# Shaping an antibody interface on YgiN

On the quinol monooxygenase YgiN from Propionibacteriales, a helical stretch rich in alanine and leucine runs into a loop beside hydrophobic strand residues, with a few charged side chains along the way. This was the surface covered by a designed antibody Fv.

Target sequence: MIVVHAVLRSRPERRMETVAALIAMQHAVRTNDDGCLHYAFVADLEDDCLFTCVEEWTDLDALREHLASPHMAALDAVLADTAEGPADIRVFEAVPTEITPV

Starting antibody: VH: QVQLVQSGAEVKKPGASVKVSCKASGYNILSKPMHWVRQAPGQGLEWVGWIRPFWGVAFYAQKFRGRVTMTRDTSISTAYMELSRLRSDDTAVYYCARRIPNPSSGSPGLDPWGRGTLVTVSS VL: QAVLTQPPSVSGAPGQRVTISCTGSSSNTLSGNDVHWYQQLPGTAPKLLIYENNKRHSGVPDRFSGSKSGTSASLAITGLQAEDEADYYCQSYDKNSGTDVFGGGTQLTVL

Modelled complex:
């Protein structure tokens, strides 16, 4: 599976508009993106303007379809004006692992 | 007015790399995807790949996977395409082009295009 | 290989109607995907002409029209003029490769 951590910062004066767009995006992804295993924006506890998207996808094709979606285009249009620059993104290929007691 | 201004022509030897720039003006580069398309002399258009600049994520045609990298520098409103391990058949004009996504009806194609950057690969 | 097939060339006299076809393959049938058309004048970058099958881009004359039916799309040019002499490309998304693809291009000659 594919794991994504994407970090973005809103402009302080545009925080509420940013949060509204992030909430709308969560709903759109959960409803429409078939390969989505997990998708959530979370706020940083010490910095109100810092948000992280925690994402899990079945494969790279699912992530690609997500990034090509109309709701992704809608989010980009908002964040281009409300964010303090581009997001920082990390993408991993991952395998779920159990912790086994020794 | 939206414009895409590309870097000048380049001459490279086989095995080298080239990095083509595409500077956007008249809109926020973060808001829309940037595509790269090439055209060999006397040939048709060939899609190379695209980048979503806000997230810095790119996807490439399978033919170029492993040799191409698409990036951006938002401080100067510029997208880049770098092609490595050049071969003579990489000789082409390389275009950047913006896709204007329409959230309500789909993708309206590529508009505008840059004027192109000629990359010549010769020994 | 080209996933979208176009005739290599078409020709017509001034004032005539010409059509340019764009046919999908077994791997990209065009059903469910939008087709866009581009005009490339000699020595220039391509320009968007028709988008989403049949919508004219801003500033494109009424004599240009697009359509799509089944596995095929078509660009029609009526009232052909000398300035229409150019290369024309169709474009669509290929679900099988997950990429955008262009047709091979059609050279229009005005006689």
């Amino acid at each position: 599976m594919i794991v994504v951590h994407a970090v973005l910062r809103s402009r302080p004066e545009r925080r509420m508009e940013t949060v509204a767009a992030l909430i709308a995006m969560q709903h759109a992804v959960r409803t429409n993106d078939d390969g989505c295993l997990h998708y959530a924006f979370v706020a940083d506890l010490e910095d109100d303007c810092l948000f992280t998207c925690v994402e899990e996808w079945t494969d790279l094709d699912a992530l690609r379809e997500h990034l090509a979606s109309p709701h992704m285009a809608a989010l980009d249009a908002v964040l281009a004006d409300t964010a303090e620059g581009p997001a920082d993104i990390r993408v991993f290929e991952a395998v779920p692992t159990e912790i086994t007691p020794v | 007015q939206v414009q895409l201004v590309q870097s000048g022509a380049e001459v490279k030897k086989p095995g080298a790399s080239v990095k083509v720039s595409c500077k956007a003006s008249g809109y926020n580069i973060l808001s829309k995807p940037m595509h790269w398309v090439r055209q060999a002399p006397g040939q048709g258009l060939e899609w190379v790949g695209w980048i979503r600049p806000f997230w810095g994520v790119a996807f490439y045609a399978q033919k170029f996977r492993g040799r191409v990298t698409m990036t951006r520098d938002t401080s100067i409103s510029t997208a880049y395409m770098e092609l490595s391990r050049l071969r003579s058949d990489d000789t082409a004009v390389y275009y950047c082009a913006r896709r204007i996504p329409n959230p309500s009806s789909g993708s309206p194609g590529l508009d505008p295009w840059g004027r192109g950057t000629l990359v010549t690969v010769s020994s | 290989q080209a996933v979208l097939t176009q005739p290599p060339s078409v020709s017509g006299a001034p004032g005539q109607r010409v059509t340019i076809s764009c046919t999908g393959s077994s791997s990209n049938t065009l059903s469910g995907n939008d087709v866009h058309w581009y005009q490339q004048l000699p020595g220039t970058a391509p320009k968007l002409l028709i988008y989403e099958n049949n919508k004219r881009h801003s500033g494109v004359p009424d004599r240009f029209s697009g359509s799509k039916s089944g596995t095929s799309a078509s660009l029609a040019i009526t009232g052909l003029q000398a300035e229409d002499e150019a290369d024309y490309y169709c474009q669509s998304y290929d679900k099988n490769s997950g990429t955008d693809v262009f047709g091979g291009g059609t050279q229009l000659t005005v006689l």

Every structure and effect on binding described here was computed, not measured in an experiment. Residues are numbered sequentially along each chain, without an antibody numbering scheme. Each design was built from and compared with the best so far, called the working design.

## Design 1: CDR-H1

Heavy p.Asn28Met had a strongly negative predicted effect. Asparagine had hydrogen-bonded to the backbone of target Ala80, whereas methionine only rested against that residue. Nonpolar contact was apparently a poor exchange for the polar bond, and the starting antibody remained the working design.

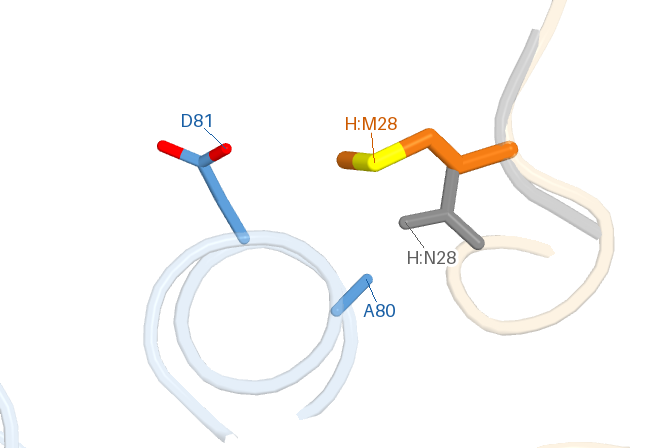
Heavy p.Asn28Met beside target Ala80 and Asp81, with the old side chain gray, the new one orange and target residues blue. Here and below, any dashes link polar atoms that lie close in one sampled model; the discussion ignores those that don't recur across predictions.

## Design 2: CDR-H2 and CDR-L3

Heavy p.Val57Tyr + light p.Gly98Asp was predicted to destabilize the complex greatly. Heavy Val57 had nestled against target Leu67 and Ile89, while light Gly98 grazed target Arg64. The variant could not be placed reliably, so its contacts were unknown. Tyrosine may have been too bulky for the valine's niche, but neither substitution was tested alone.

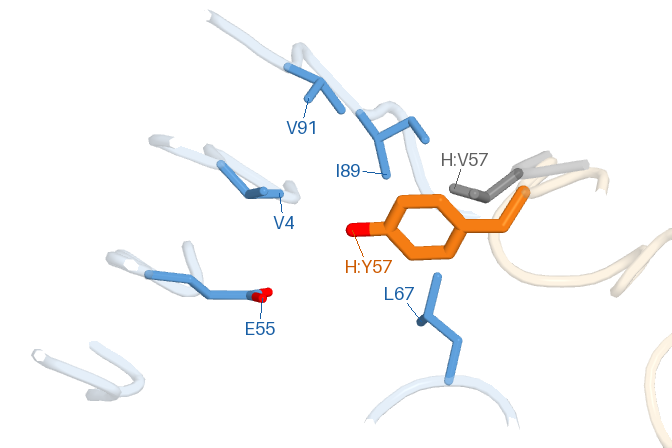
Heavy p.Val57Tyr with target Val4, Glu55, Leu67, Ile89 and Val91.

## Design 3: CDR-H3 and CDR-L3

For heavy p.Gly106Tyr + light p.Gly98Leu, the predicted effect was positive. Heavy Gly106 had lacked a stable contact, but tyrosine lay against target Ala68, Ser69 and Pro70. Light Leu98 turned a glancing touch on target Arg64 into packing against Arg64 and Glu65. The added side chains probably covered surface that glycine could not reach, and both entered the working design.

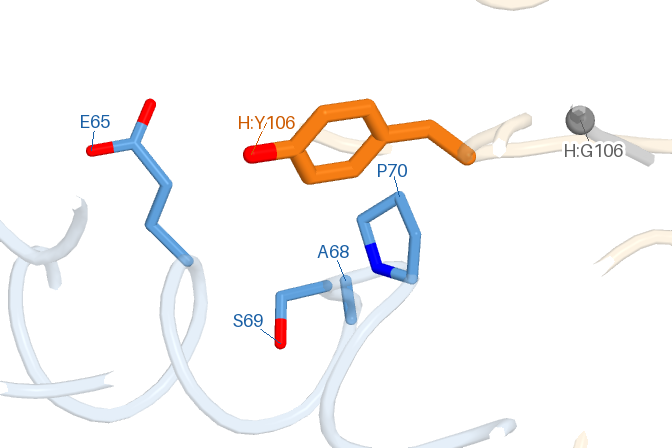
Heavy p.Gly106Tyr near target Ala68, Ser69 and Pro70, with the old binder laid onto the new pose.

## Design 4: CDR-H1 and CDR-H3

Heavy p.Leu30Phe + heavy p.Tyr106Trp was predicted to destabilize the complex and was dropped. Heavy position 30 still met target Ala80, Gly85 and Pro86, and heavy position 106 still met target Ala68, Ser69 and Pro70. The larger side chains found no new partners, though the contacts did not explain the decline.

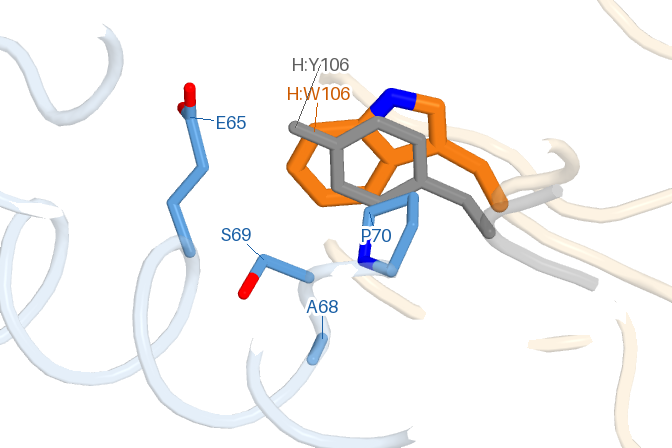
Heavy p.Tyr106Trp beside target Glu65, Ala68, Ser69 and Pro70.

## Design 5: CDR-H3 and CDR-L3

Heavy p.Ser105Lys + light p.Lys95Arg was predicted to stabilize the complex. Light Arg95 formed a salt bridge with target Glu65, where lysine had made no lasting contact. Heavy Lys105, like serine, only brushed target Pro70, while heavy Pro103 gained packing against target Ala74. Arginine's guanidinium group suits a carboxylate and may have helped, but the gain belonged to the pair. Both were carried forward.

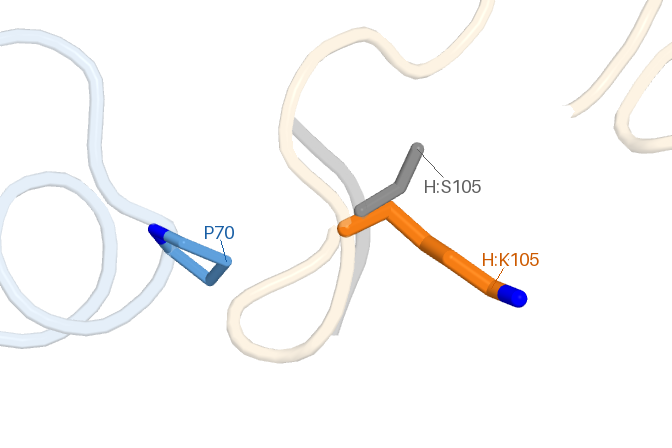
Heavy p.Ser105Lys near target Pro70.

## Design 6: CDR-L3

The predicted effect of light p.Tyr93Asp + light p.Arg95Lys was strongly negative. Returning to lysine removed the salt bridge to target Glu65, and aspartate lost tyrosine's faint contact with target Ala68. Heavy Phe59 also came away from that alanine. This fitted a useful role for the arginine without isolating it, and neither substitution was kept.

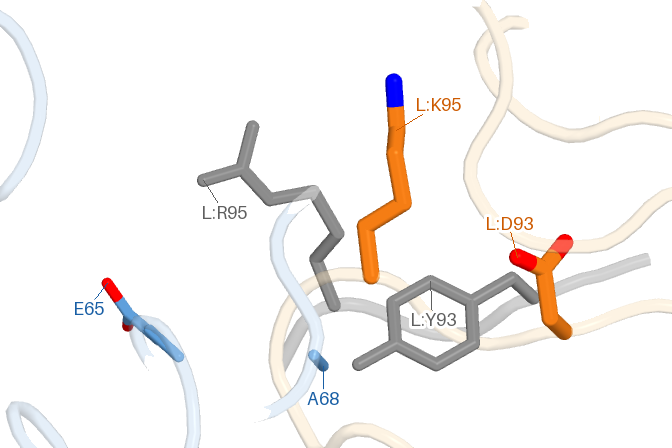
Light p.Tyr93Asp + light p.Arg95Lys with target Glu65 and Ala68.

## Design 7: CDR-H1 and CDR-H3

Heavy p.Ser31Leu + heavy p.Tyr106Ile was predicted to destabilize the complex severely. Serine had skimmed target Asp76, Ala77 and Ala80, and tyrosine had covered target Ala68 through Pro70. No dependable pose emerged for the variant, so losing the flat ring or crowding the serine's site were only possible explanations.

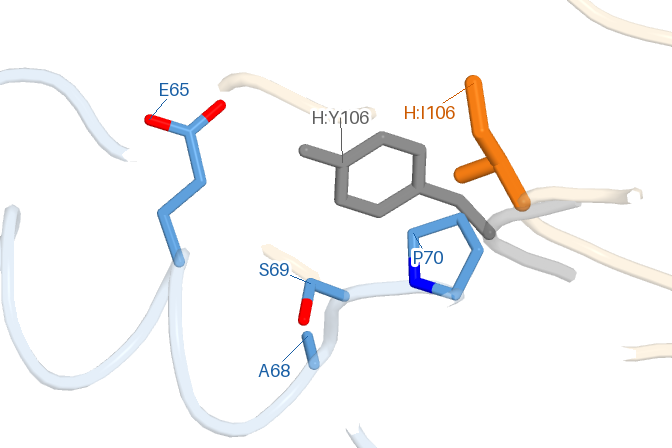
Heavy p.Tyr106Ile laid onto the earlier design's pose, near target Ala68, Ser69 and Pro70.

## Design 8: CDR-H1 and CDR-L3

Heavy p.Ser31Thr + light p.Leu98Gly produced a large negative predicted effect. Threonine settled against target Ala80, and heavy Trp50 gained contact with target Leu67. However, leucine's packing against target Arg64 and Glu65 shrank to a marginal touch on Arg64. That loss plausibly outweighed the gains, although threonine may have carried its own cost.

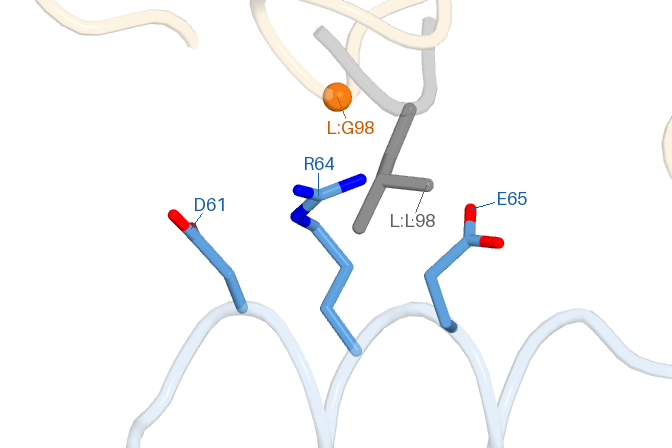
Light p.Leu98Gly beside target Asp61, Arg64 and Glu65.

## Design 9: CDR-H2

With heavy p.Arg52Pro + heavy p.Phe54Thr, the predicted effect was negative. Proline touched target Leu67 but lost arginine's hydrogen bond to that backbone and its salt bridge with target Asp76. Threonine kept the backbone bond to target Ala87 and bonded to Asp76, yet gave up phenylalanine's packing against target Leu8, Leu79, Ala83, Pro86 and Ala87. Neighboring contacts rearranged, apparently without making up the difference.

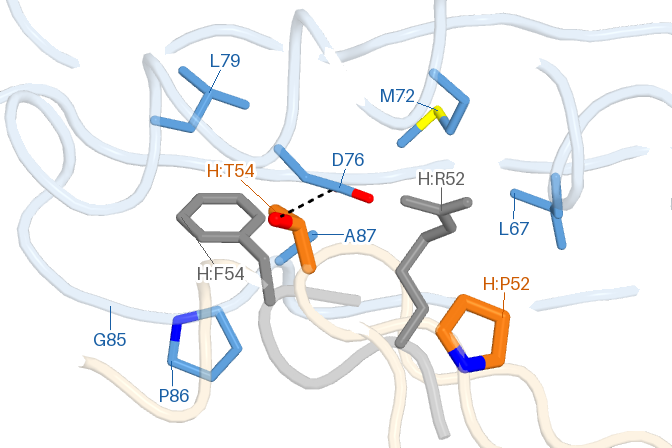
Heavy p.Arg52Pro + heavy p.Phe54Thr with target Leu67, Asp76, Leu79, Pro86 and Ala87.

## Design 10: CDR-H3 and CDR-L3

Heavy p.Pro103Arg + light p.Leu98His was predicted to destabilize the complex. Arginine retained the contact with target Ala74, and histidine those with target Arg64 and Glu65, but heavy Phe59 lost target Ala68. Proline's rigidity or leucine's nonpolar shape may have mattered, though such similar contacts left the cause unclear.

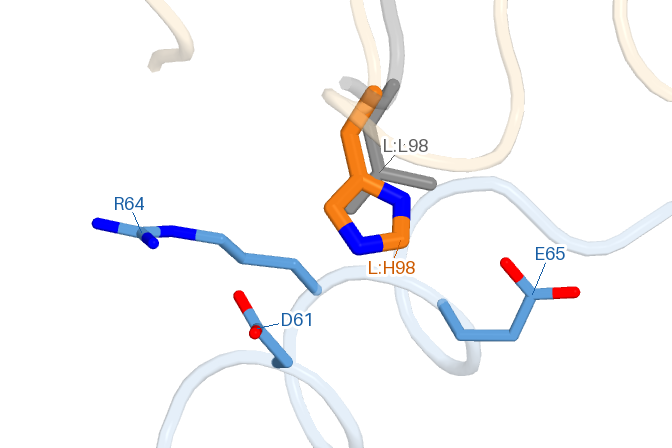
Light p.Leu98His near target Asp61, Arg64 and Glu65.

## Design 11: CDR-H2

For heavy p.Phe54Trp + heavy p.Trp55His, the predicted effect was sharply negative. The original rings had shared a hydrophobic patch around target Leu8, Leu79 and Ala87, with heavy Trp55 also hydrogen-bonding to target Asp76. The variant's placement was uncertain. Enlarging one ring while making the other smaller and more polar may have spoiled a close fit.

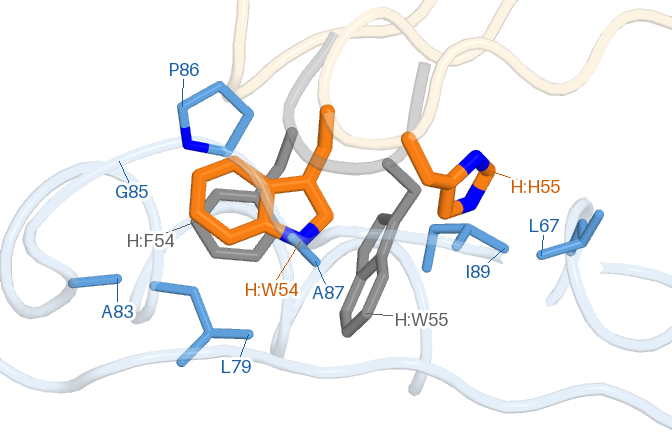
Heavy p.Phe54Trp + heavy p.Trp55His with target Leu67, Leu79, Ala83, Pro86 and Ala87.

## Design 12: CDR-H3

Heavy p.Pro101Leu was predicted to stabilize the complex. Proline had made no persistent target contact, whereas leucine reached target Ala77. A helical alanine offers a small nonpolar surface that leucine can cover, which probably explained the gain, although a freer loop backbone could also have contributed. The substitution joined the working design.

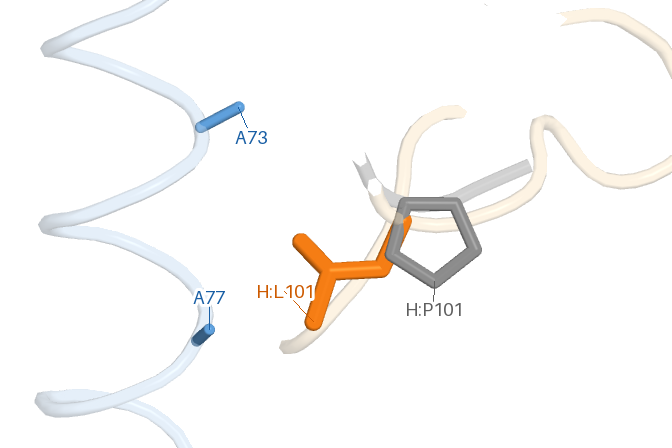
Heavy p.Pro101Leu beside target Ala73 and Ala77.

## Design 13: CDR-H1 and CDR-H2

Heavy p.Ser31Arg + heavy p.Arg52Lys had a strongly negative predicted effect. Heavy Arg31 added a salt bridge to target Asp81 and a hydrogen bond to the backbone of target Ala77. Heavy Lys52 preserved the polar links to target Leu67 and Asp76 but lost packing against Met72 and Asp76. Heavy Leu30, Phe54 and Trp55 also lost target Gly85, Leu8 and Leu75, respectively. The new polar bonds seemingly could not offset looser packing.

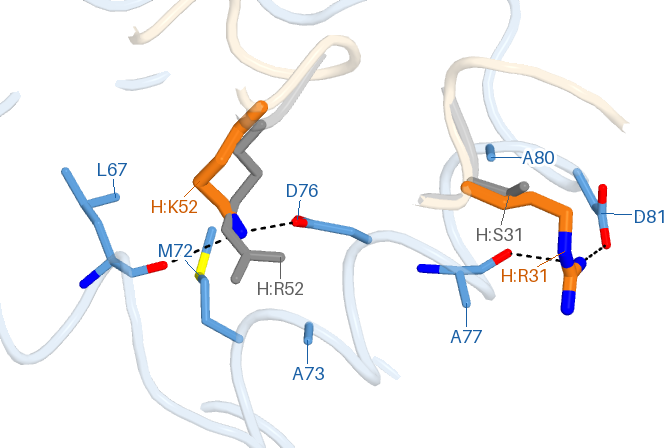
Heavy p.Ser31Arg + heavy p.Arg52Lys with target Leu67, Met72, Asp76, Ala77 and Asp81.

## Design 14: CDR-H1 and CDR-L2

Heavy p.Ile29Phe + light p.Asn53Asp was predicted to destabilize the complex. Neither position held a stable target contact before or after. Nearby, heavy Asn28 gained contacts with target Ala80 and Asp81, while heavy Leu30 lost target Gly85 and Pro86, suggesting an indirect effect on the shape of CDR-H1.

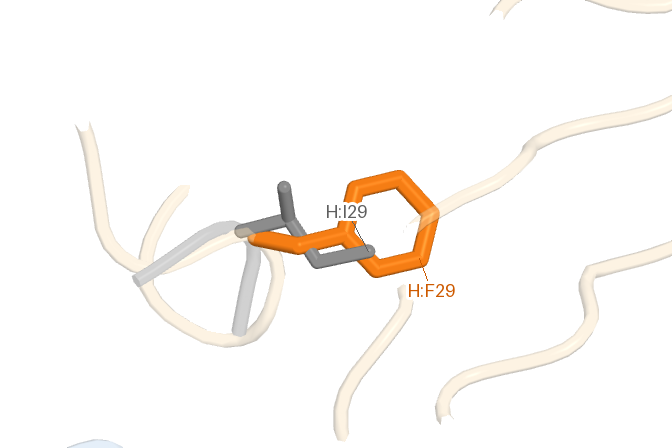
Heavy p.Ile29Phe, with no target residue close enough to draw.

## Design 15: CDR-H3 and CDR-L1

The predicted effect of heavy p.Ile100Leu + light p.Thr29Ile was essentially neutral. Neither the old nor the new side chains engaged the target consistently, and the working design stayed as it was.

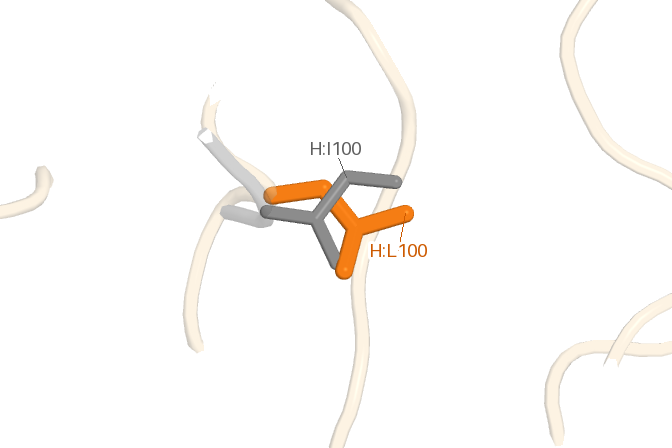
Heavy p.Ile100Leu, with no target residue near enough to show.

## Design 16: CDR-H3 and CDR-L3

Heavy p.Ser104Lys + light p.Asp100Glu left predicted stability about the same and was not adopted. Lysine grazed target Pro70 as serine had, and light position 100 remained without a steady partner. Heavy Asn28 gained packing against target Ala80, with no evident net benefit.

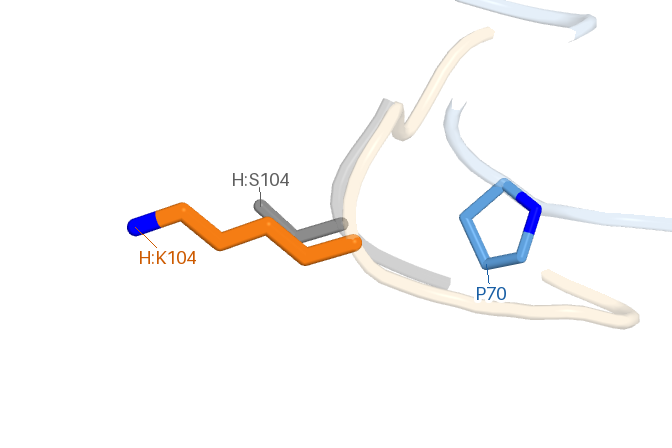
Heavy p.Ser104Lys near target Pro70.

## Design 17: CDR-L1

On its own, light p.Thr29Ile had a negative predicted effect and was discarded. Neither residue made a lasting target contact, so the interface offered no explanation. The neutral result of design 15 hinted that heavy p.Ile100Leu had compensated there.

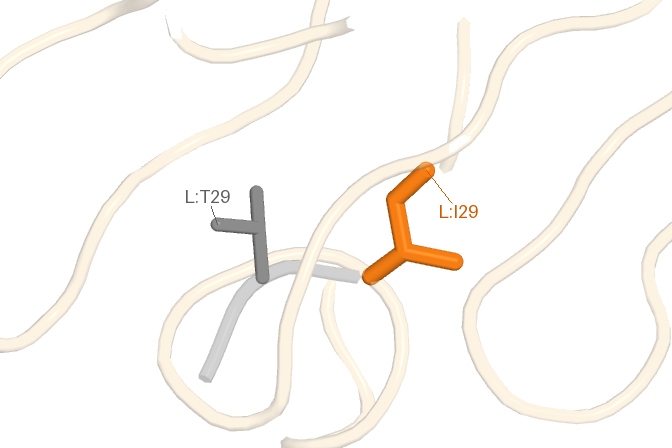
Light p.Thr29Ile, with the old binder laid onto the new pose and no target residue close enough to draw.

## The best design

Design 12 was the best overall, with a large positive predicted effect relative to the start and a confidently modelled interface. It carried heavy p.Pro101Leu + heavy p.Ser105Lys + heavy p.Gly106Tyr + light p.Lys95Arg + light p.Gly98Leu.

Final antibody: VH: QVQLVQSGAEVKKPGASVKVSCKASGYNILSKPMHWVRQAPGQGLEWVGWIRPFWGVAFYAQKFRGRVTMTRDTSISTAYMELSRLRSDDTAVYYCARRILNPSKYSPGLDPWGRGTLVTVSS VL: QAVLTQPPSVSGAPGQRVTISCTGSSSNTLSGNDVHWYQQLPGTAPKLLIYENNKRHSGVPDRFSGSKSGTSASLAITGLQAEDEADYYCQSYDRNSLTDVFGGGTQLTVL

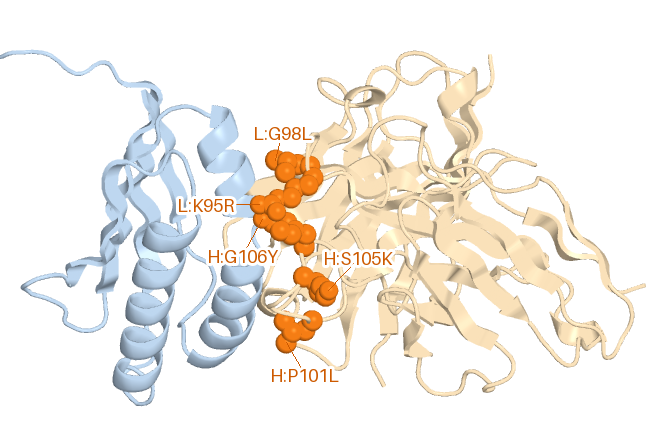
The whole final complex, with the target pale blue, the binder pale orange and side chains that differ from the start as orange spheres.

## What YgiN wants from a binder

The predictions favored keeping the CDR-H2 core. Aromatic heavy Phe54 and Trp55 covered the patch around target Leu8 and Leu79, while heavy Arg52 linked target Asp76 with the Leu67 backbone. Compact heavy Val57 met target Leu67 and Ile89, and the rings of heavy Trp50 and Phe59 met target Ala68. In CDR-H1, heavy Asn28 supplied a hydrogen bond to the target backbone, beside nonpolar heavy Leu30.

Around that core, the predictions favored added packing: leucine at heavy 101 against target Ala77 and, as a pair, tyrosine at heavy 106 and leucine at light 98 along target Arg64 to Pro70. Light Arg95 and heavy Lys105 were also favored together, although the salt bridge to target Glu65 was not among the final model's contacts.

They argued against resizing the core aromatics, giving up the heavy Asn28 hydrogen bond, or accepting new polar contacts at the expense of hydrophobic packing. Both pairs that replaced heavy Arg52 fared worse, as did every pair that enlarged heavy Ser31, so the safer predicted choice was to keep the first an arginine and the second small.